# Mutating an antibody against an Edaphobacter HPt domain protein

Our target was an HPt domain-containing protein from Edaphobacter. The site centered on a helical stretch where charged side chains alternate with alanines and larger hydrophobic residues.

The target sequence, possibly one domain of the protein: MERGHVRPSAGDSLHLSALELILELIMDQKTEAKVDHLIAELWRKNLPSLRDRLDMLDRAAAEAASGKLTEATRAEAQSIAHKLAGNLGMFGYPKGSEVASKMEHALKTPTSETLLTLTELAKQLRQTLPGL

The starting antibody Fv: VH: EVQLVESGGGLVQPDGSLRLSCAVSGYPSLDLQAMNWIRQAPGKGLEWVASVYFTGSIYYNPSVKGRITISRDDSKNTFYLQMNSLRAEDTAVYYCARFDLSGDGYAFDVWGQGTLVTVSS VL: DIQLTQSPSSLSASVGDRVTITCRASQSISEEGDNYLNWYQQKPGKAPKLLIYAADKLESGVPSRFSGSGSGTDFTLTISSLQPEDFATYYCQQYYDLPYTFGQGTKVEIK

Folding the sequences together gives this model.
């Protein structure tokens, strides 16, 4: 992971407030690009784990649809959905984060009605993540 | 196979404007990339001009800031460079290039053939 | 801005020669074992072509006679046995900090 170090210079005397603003804009742009590179690296390094998590959610949805969802599988799927809801927004997939949050809520307080939504939600989640 | 084709170059008067296009063909399997404009004045080296990242972030070389705007039209799979207040020193071949972010190092791995912009004095 | 200075600016060599080109950055472009430097080849009238990324990793389809090395501020491109198709201009490029910059180029010519 690339990290830029940012150290404001205090040595220039000419028009200090304007120089400070210019330095802040330059640092912000550099910081923003390094964040984009960090996001790309984290996404790339997490792809195998992300695929496994999506597969687990698909299995939980299939088990729920067939009436075979165990408490162990429900709890694991809820934890996965919770983590994806938090992480996908950071990776630039806010729609995926929203779908993952809906899956988490359905798993947290399960009813026969909410569990039937899981198959469509799992399909929607994959649709928000092209290239997986 | 990803291919990039630039268009829109030509002769323009100083202080004039020009819009360059970069058409992208071939479908990438991942969205981890930034699209860039890189220019090369006749007989000179390469200069990075602007980027747009998969995150939507946009960056400009300070040498062109305020005069140049990069944009994209996702419905046409096309990227643009709007250049205003053109100067003789903007005369160059302009390349569209993909900065691939999906590997274990990042680089300009796909380039177009370039389009020539000439700013006559 | 990070300035990249290549040495030499030009060289003449014969087919079969070992060629070494250096790139020096005005500040370190390495961090936590990662090197933010790439090498490109450009022939007249053509777009640049990626050769080496991350200082020492060979791009797919690039002949193994090309290699890269270095870290920090000092980087090297080596062509172990120069071939007729290798007469070109070579550029190093950094992406450690914005603006991204290229070296001034090294022209490799027939002796």
């Amino acid at each position: 992971m690339e990290r830029g170090h940012v150290r404001p210079s205090a040595g220039d005397s000419l028009h200090l407030s304007a120089l400070e603003l210019i330095l802040e804009l330059i640092m912000d742009q550099k910081t923003e690009a390094k964040v984009d590179h960090l996001i790309a690296e984290l996404w790339r390094k997490n792809l195998p784990s992300l695929r496994d998590r999506l597969d687990m959610l698909d299995r939980a949805a299939a088990e729920a649809a067939s009436g075979k969802l165990t408490e162990a599988t429900r709890a694991e799927a809820q934890s996965i959905a919770h983590k994806l809801a938090g992480n996908l927004g950071m990776f630039g997939y806010p729609k995926g984060s929203e779908v993952a949050s809906k899956m988490e809520h359905a798993l947290k307080t399960p009813t026969s009605e909410t569990l039937l939504t899981l198959t469509e939600l799992a399909k929607q989640l994959r649709q928000t993540l092209p290239g997986l | 196979e990803v291919q990039l084709v630039e268009s829109g170059g030509g002769l323009v008067q100083p202080d004039g404007s020009l819009r360059l296009s970069c058409a992208v063909s071939g479908y990438p399997s991942l969205d981890l990339q930034a699209m860039n404009w890189i220019r090369q004045a006749p007989g000179k080296g390469l200069e990075w001009v602007a980027s747009v990242y998969f995150t939507g972030s946009i960056y400009y070389n300070p040498s062109v800031k305020g005069r140049i705007t990069i944009s994209r039209d996702d419905s046409k799979n096309t990227f643009y460079l709007q250049m205003n207040s053109l100067r003789a020193e903007d005369t160059a071949v302009y390349y569209c290039a993909r900065f691939d972010l999906s590997g274990d190092g990042y680089a300009f791995d796909v380039w177009g053939q370039g389009t020539l912009v000439t700013v006559s004095s | 801005d990070i300035q990249l200075t290549q040495s030499p600016s030009s060289l003449s060599a014969s087919v079969g020669d070992r060629v070494t080109i250096t790139c020096r950055a005005s500040q370190s472009i390495s961090e936590e074992g990662d090197n933010y430097l790439n090498w490109y080849q450009q022939k007249p009238g053509k777009a640049p072509k990626l050769l080496i990324y991350a200082a020492d990793k060979l791009e797919s389809g690039v002949p193994s006679r090309f290699s890269g090395s270095g870290s920090g501020t000092d980087f090297t491109l080596t062509i172990s046995s120069l071939q007729p198709e290798d007469f070109a201009t070579y550029y190093c490029q950094q992406y450690y900090d914005l603006p991204y910059t290229f070296g001034q180029g090294t022209k490799v010519e027939i002796k």

Every structure and outcome here came from computation, and no affinity was measured. Binder residues carry HC or LC for heavy or light chain, and residues without that label belong to the target. Numbering runs sequentially along each chain.

At the start, heavy-chain CDR2 lay across target D36 and H37, HC L32 rested on A40 and W43, and light-chain CDR3 met K30, A33 and K34. Each mutant was made from, and compared with, the best design so far, which we'll call the working design.

## HC S29F and LC E31D

The mutant HC S29F with LC E31D ranked about level with the start and was set aside. HC S29 had only grazed target P130 and G131, and phenylalanine found no lasting partner. LC position 31 made no stable contact with either acidic side chain.

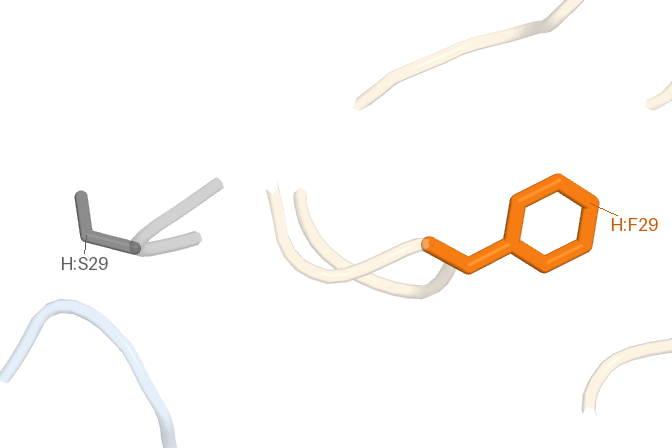
HC S29F, with the old binder overlaid on the new pose and no target residue near enough to draw; close-ups show old side chains gray, new ones orange and target residues blue. In every panel, a dashed line is a polar contact in that particular model; the text counts only contacts that most of the models share.

## HC Y53Q and LC Y36L

Pairing HC Y53Q with LC Y36L left the ranking essentially unchanged, so the start remained the working design. Glutamine kept the tyrosine's packing on target D36 but gave up its contacts with H37, while LC position 36 stayed out of the interface. The HC S57 hydrogen bond to D36 and the LC D97 salt bridge to K34 also disappeared. The contacts did not explain why these losses cost so little.

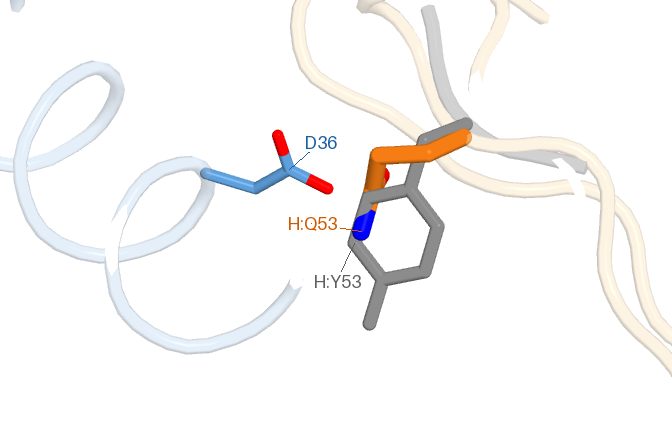
HC Y53Q beside target D36, with the old binder overlaid on the new pose.

## HC S29D

HC S29D was computed to be neutral and was not kept. Aspartate lost the serine's faint touch on target P130 and G131, while neighboring HC L30 picked up packing on Y93.

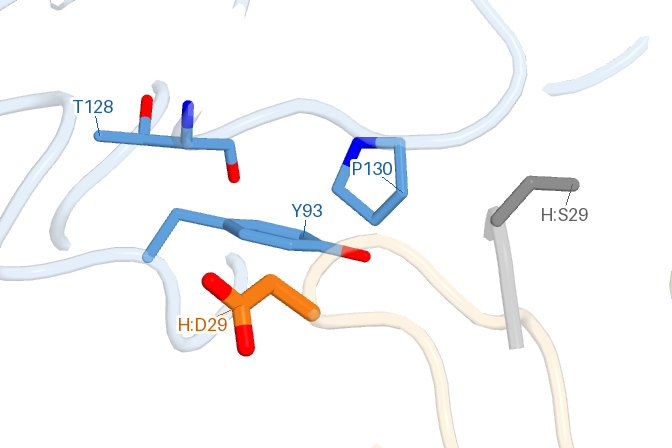
HC S29D near target Y93, T128 and P130, with the old binder overlaid.

## HC L32K

HC L32K outperformed the start in silico and became the working design. Like leucine, lysine packed on target A40 and W43, but it also hydrogen-bonded to Y93 and the backbone of F91. Think of lysine as a hydrocarbon stalk with a polar tip: the stalk probably stood in for leucine, while the tip reached partners that leucine could not use.

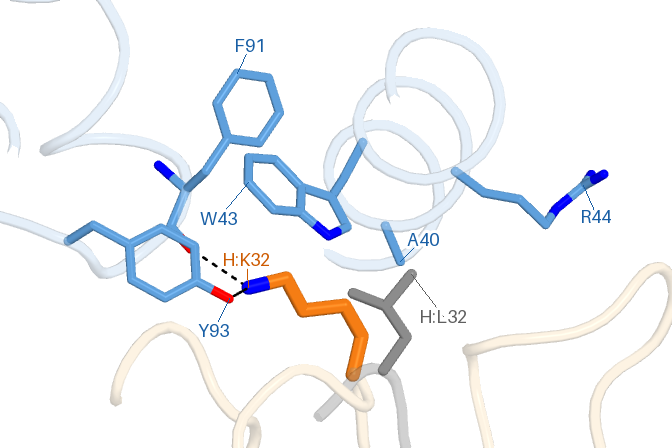
HC L32K among target A40, W43, R44, F91 and Y93.

## HC Y59E

HC Y59E scored far below the working design and was dropped. This CDR2 tyrosine had packed on target E32 and A33 and hydrogen-bonded to their backbone and to D36. The mutant could not be placed reliably, so we can only infer the cause: glutamate removed the ring and brought a negative charge toward two acidic residues.

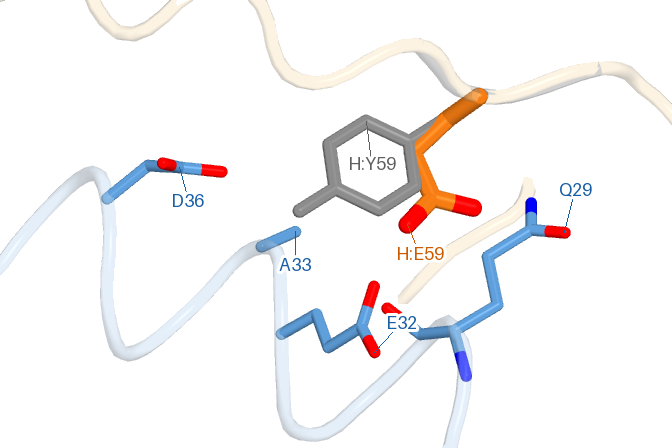
HC Y59E laid onto the earlier pose, beside target Q29, E32, A33 and D36.

## HC S57I and LC Y95R/D97L

With HC S57I and LC Y95R/D97L, the antibody was far less likely to bind, by the model, and we leave that mutant behind. Isoleucine could not supply the HC S57 hydroxyl that bonded to target D36, nor leucine the LC D97 charge that paired with K34. LC Y95 had only brushed H37. With no dependable structure, the blame could not be divided.

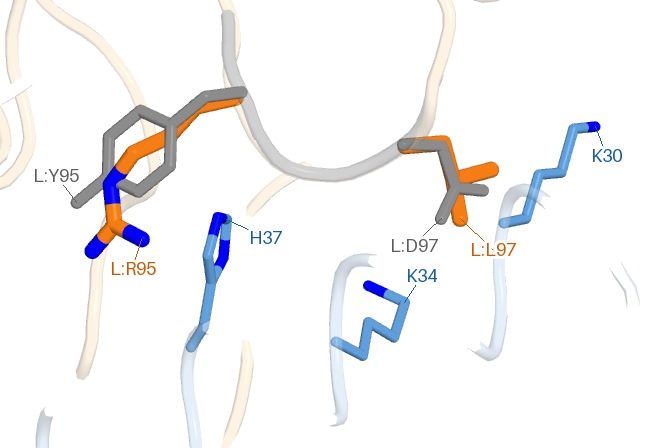
LC Y95R/D97L laid onto the earlier pose, near target K30, K34 and H37.

## HC T55A and LC E32Y/D97E

The combination of HC T55A and LC E32Y/D97E ranked better, and all three mutations were carried forward. HC T55 had packed on and hydrogen-bonded to target D36; alanine merely skimmed M90 and G92, but adjacent HC F54 gained packing on F91. LC D97E exchanged a salt bridge with K34 for packing on K30, and LC position 32 had no stable contact before or after. Perhaps the smaller alanine let HC F54 settle in, though no mutation was tested alone.

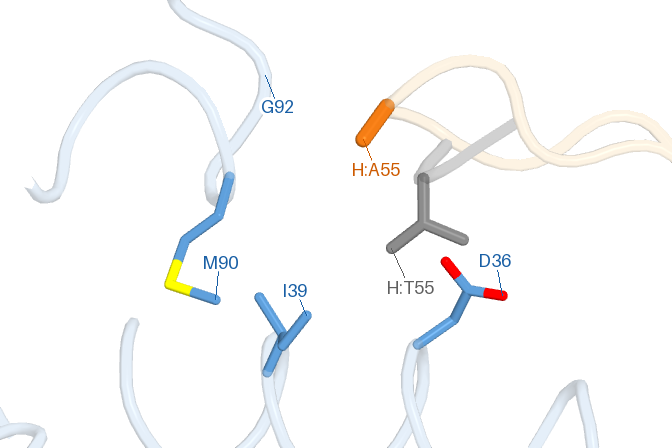
HC T55A with target D36, I39, M90 and G92.

## HC A55S and LC L98Q/Y100R

HC A55S with LC L98Q/Y100R was computed to be strongly unfavorable, gave no trustworthy complex and was discarded. In light-chain CDR3, LC L98 had packed on target K30 and A33, with a backbone hydrogen bond to K30, and LC Y100 had hydrogen-bonded to H37. Glutamine may have suited the nonpolar contact poorly, and arginine may have disturbed the fit at H37. HC A55 had made little contact, but its mutation could not be cleared.

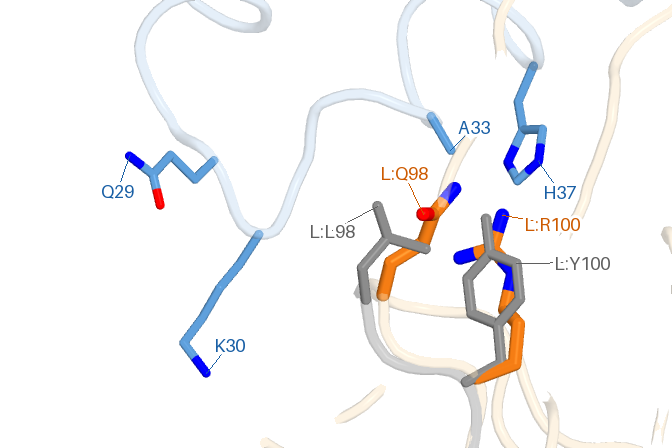
LC L98Q/Y100R laid onto the earlier pose, with target Q29, K30, A33 and H37.

## HC Y53R/D104W

HC Y53R/D104W underperformed in silico by a wide margin, and the working design stood. HC Y53 had packed on target D36 and H37 and hydrogen-bonded to H37, whereas HC D104 only grazed R44. The mutant's position was uncertain. Since glutamine had earlier been tolerated at HC position 53, arginine's length and charge or tryptophan's bulk seemed likelier causes than loss of the ring.

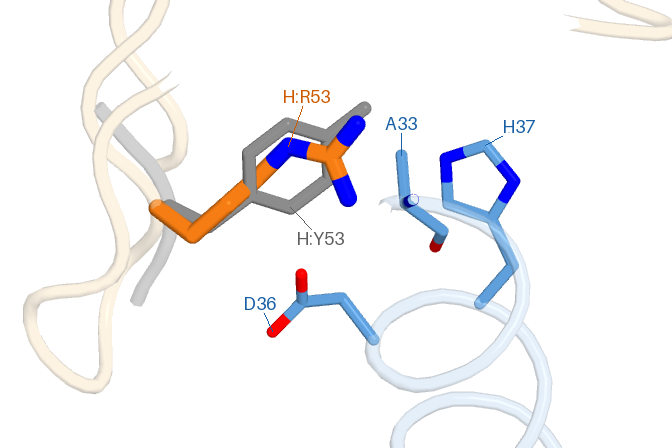
HC Y53R laid onto the earlier pose, beside target A33, D36 and H37.

## HC L30I/D104E

HC L30I/D104E scored above the working design and replaced it. In CDR1, HC L30 had packed on target Y93, L129, P130 and L132. Isoleucine packed on W43, L47, L129 and L132, kept the backbone hydrogen bond to W43 and added a backbone-to-backbone bond with P130. HC P28 also came to rest on P130.

Isoleucine branches closer to the backbone, which may have fitted this hydrophobic patch better. HC E104 made no lasting contact, so the structure pointed toward the isoleucine, although the mutations were never separated.

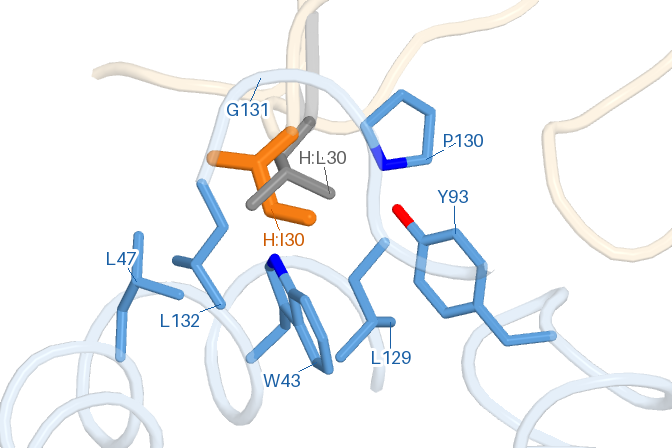
HC L30I among target W43, L47, Y93 and L129 through L132.

## HC P28T/K32L and LC Y100S

Combining HC P28T/K32L with LC Y100S gave a mutant that ranked far worse and was rejected. No reliable arrangement emerged. HC P28 had packed on target P130, and LC Y100 by now only skimmed A33 and H37. Restoring leucine removed the amine of HC K32, which had bonded to Y93 and the F91 backbone. That reversal probably contributed, but need not explain the whole drop.

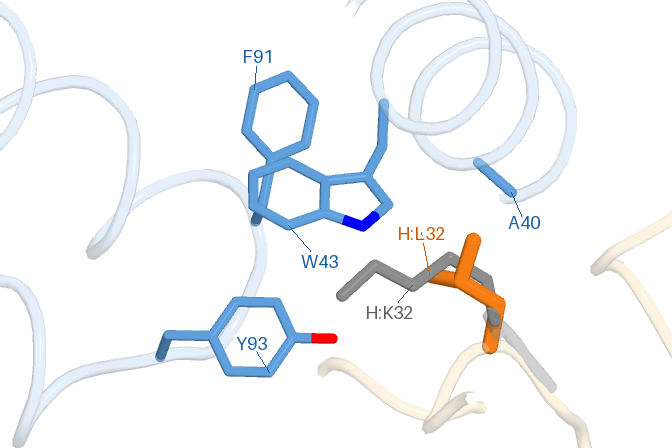
HC K32L with target A40, W43, F91 and Y93.

## HC F54T/L101Y and LC Y100S

HC F54T/L101Y with LC Y100S was much less likely to bind, by the model, and went no further. HC F54 had lain against target D36, I39, A40 and F91, and HC L101 against A40. Threonine was plausibly too small and tyrosine too large, though there was no credible pose to check. Notice that LC Y100S appeared in the previous mutant too, so that ring may have mattered despite its light contact.

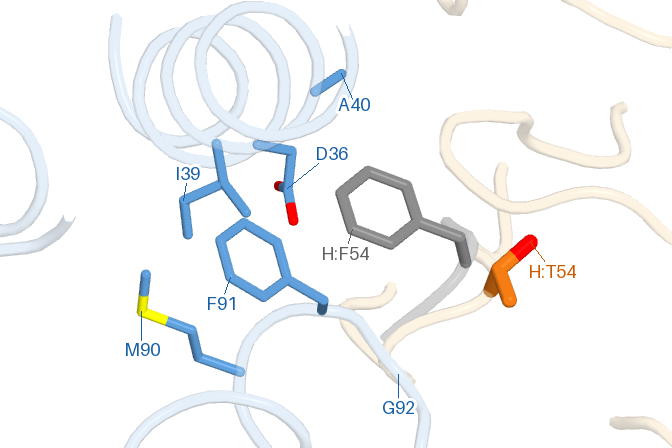
HC F54T laid onto the earlier pose, near target D36, I39, A40 and M90 through G92.

## HC S29G

HC S29G scored about the same as the working design, which stayed in place. Serine had brushed target P130, and glycine brushed P130 and G131. HC I30 gained packing on G131 as HC P28 lost it on P130, apparently an even trade.

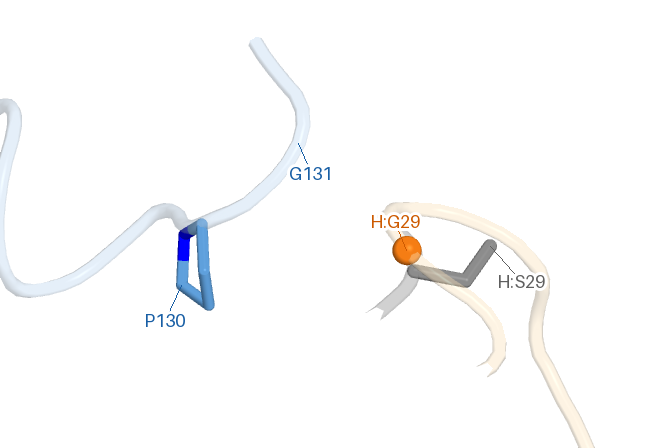
HC S29G beside target P130 and G131.

## HC I30Y

HC I30Y was computed to be unfavorable, so isoleucine stayed. Tyrosine packed on target Y93 and P130, and its backbone bonded to Y93. It gave up the packing on W43, L47, L129 and L132, along with the earlier backbone bonds. The ring was probably too large for that patch, and new packing of HC L101 on H37 did not compensate.

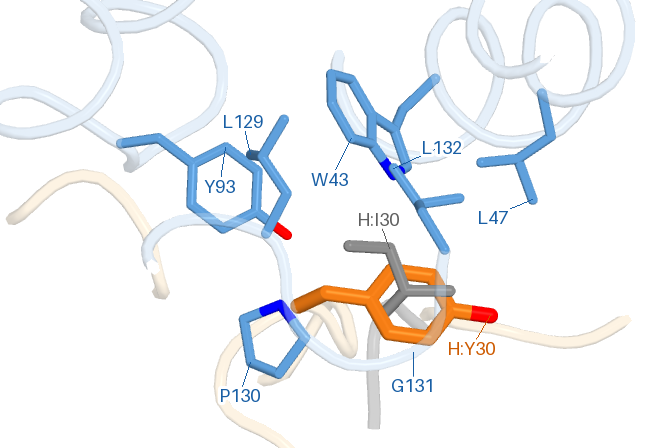
HC I30Y among target W43, L47, Y93 and L129 through L132.

## LC D34K/D56S

LC D34K/D56S ranked on a par with the working design and was not adopted. The new CDR1 lysine formed a salt bridge with target E41, where aspartate had had no partner, and LC position 56 stayed out of contact. Elsewhere, LC L98 gained packing on Q29 and HC Y53 lost it on A33. Surface salt bridges often barely repay the cost of displacing water, as may have happened here.

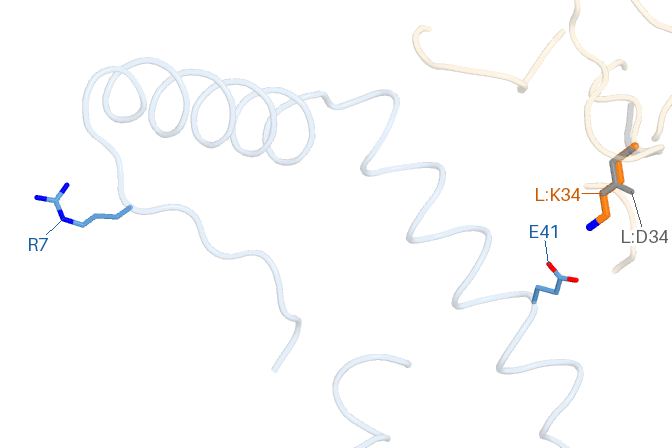
LC D34K with target R7 and E41.

## HC F54Y/S102F and LC L98G

The mutant HC F54Y/S102F with LC L98G greatly underperformed in silico and was dropped, with no convincing placement on the target. Tyrosine added a hydroxyl to the ring that had packed on D36, I39, A40 and F91. Phenylalanine added bulk where HC S102 had grazed R44, and glycine removed the side chain lying on K30 and A33. Any of these could have been responsible.

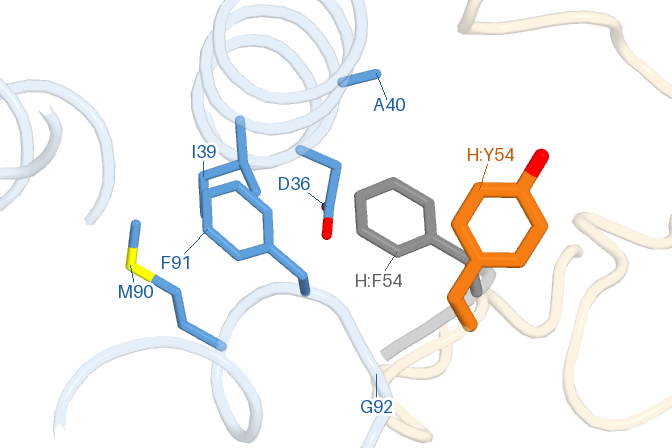
HC F54Y laid onto the earlier pose, near target D36, I39, A40 and M90 through G92.

## HC S29R

HC S29R scored below the working design and was not retained. Arginine packed on target P130, which serine had only brushed, but HC P28 lost P130 and HC I30 lost L47. Phenylalanine, aspartate and glycine had all been neutral here, glycine despite the same HC P28 loss. The disturbance of HC I30 was therefore the likelier cause.

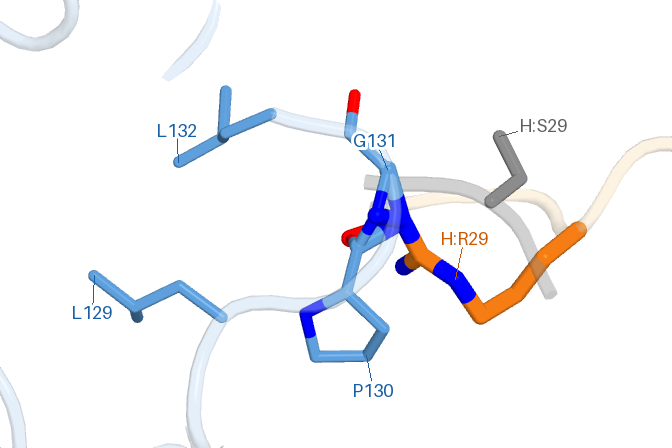
HC S29R beside target L129, P130, G131 and L132.

## HC L30I/L32K/T55A/D104E and LC E32Y/D97E

The best design overall carried these six mutations and ranked far better than the start, with a confidently predicted interface.

Its sequence: VH: EVQLVESGGGLVQPDGSLRLSCAVSGYPSIDKQAMNWIRQAPGKGLEWVASVYFAGSIYYNPSVKGRITISRDDSKNTFYLQMNSLRAEDTAVYYCARFDLSGEGYAFDVWGQGTLVTVSS VL: DIQLTQSPSSLSASVGDRVTITCRASQSISEYGDNYLNWYQQKPGKAPKLLIYAADKLESGVPSRFSGSGSGTDFTLTISSLQPEDFATYYCQQYYELPYTFGQGTKVEIK

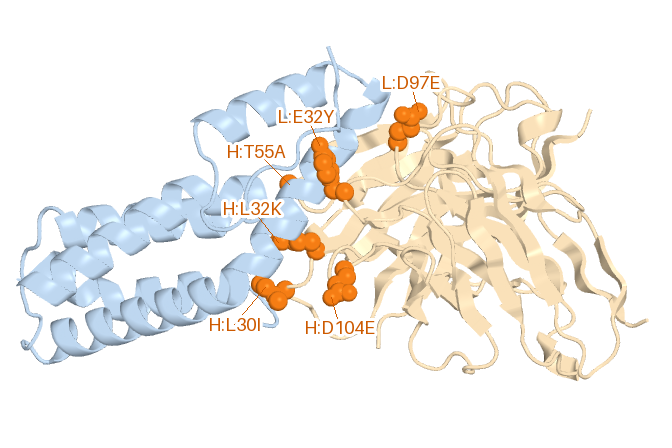
The whole final complex, with the target pale blue, the binder pale orange and side chains that differ from the start as orange spheres.

So what did this target want? In heavy-chain CDR1, the predictions favored a branched aliphatic residue, HC I30, against target W43, L47, L129 and L132. Next to it they favored a long hydrogen-bond donor, HC K32, crossing A40 and W43 to reach F91 and Y93.

Along the helix, the favored designs kept aromatic rings at HC F54, on I39, A40 and F91, and at HC Y59, on E32 and A33 with a hydrogen bond to D36. A small residue sufficed at HC position 55. They also kept HC S57, HC L101, LC L98 and LC Y100, although these, like HC F54, were only mutated in groups. Acidic residues faced the target's lysines, with LC D1 and LC E97 finally pairing with K30, and LC E31 with K34.

The predictions argued against glutamate at HC position 59, tyrosine at HC position 30 and arginine at HC position 29, and against changing the size or charge of several central residues at once. An added salt bridge to E41 brought no evident gain. What they favored was close hydrophobic fit, supported by hydrogen bonds to the target's backbone.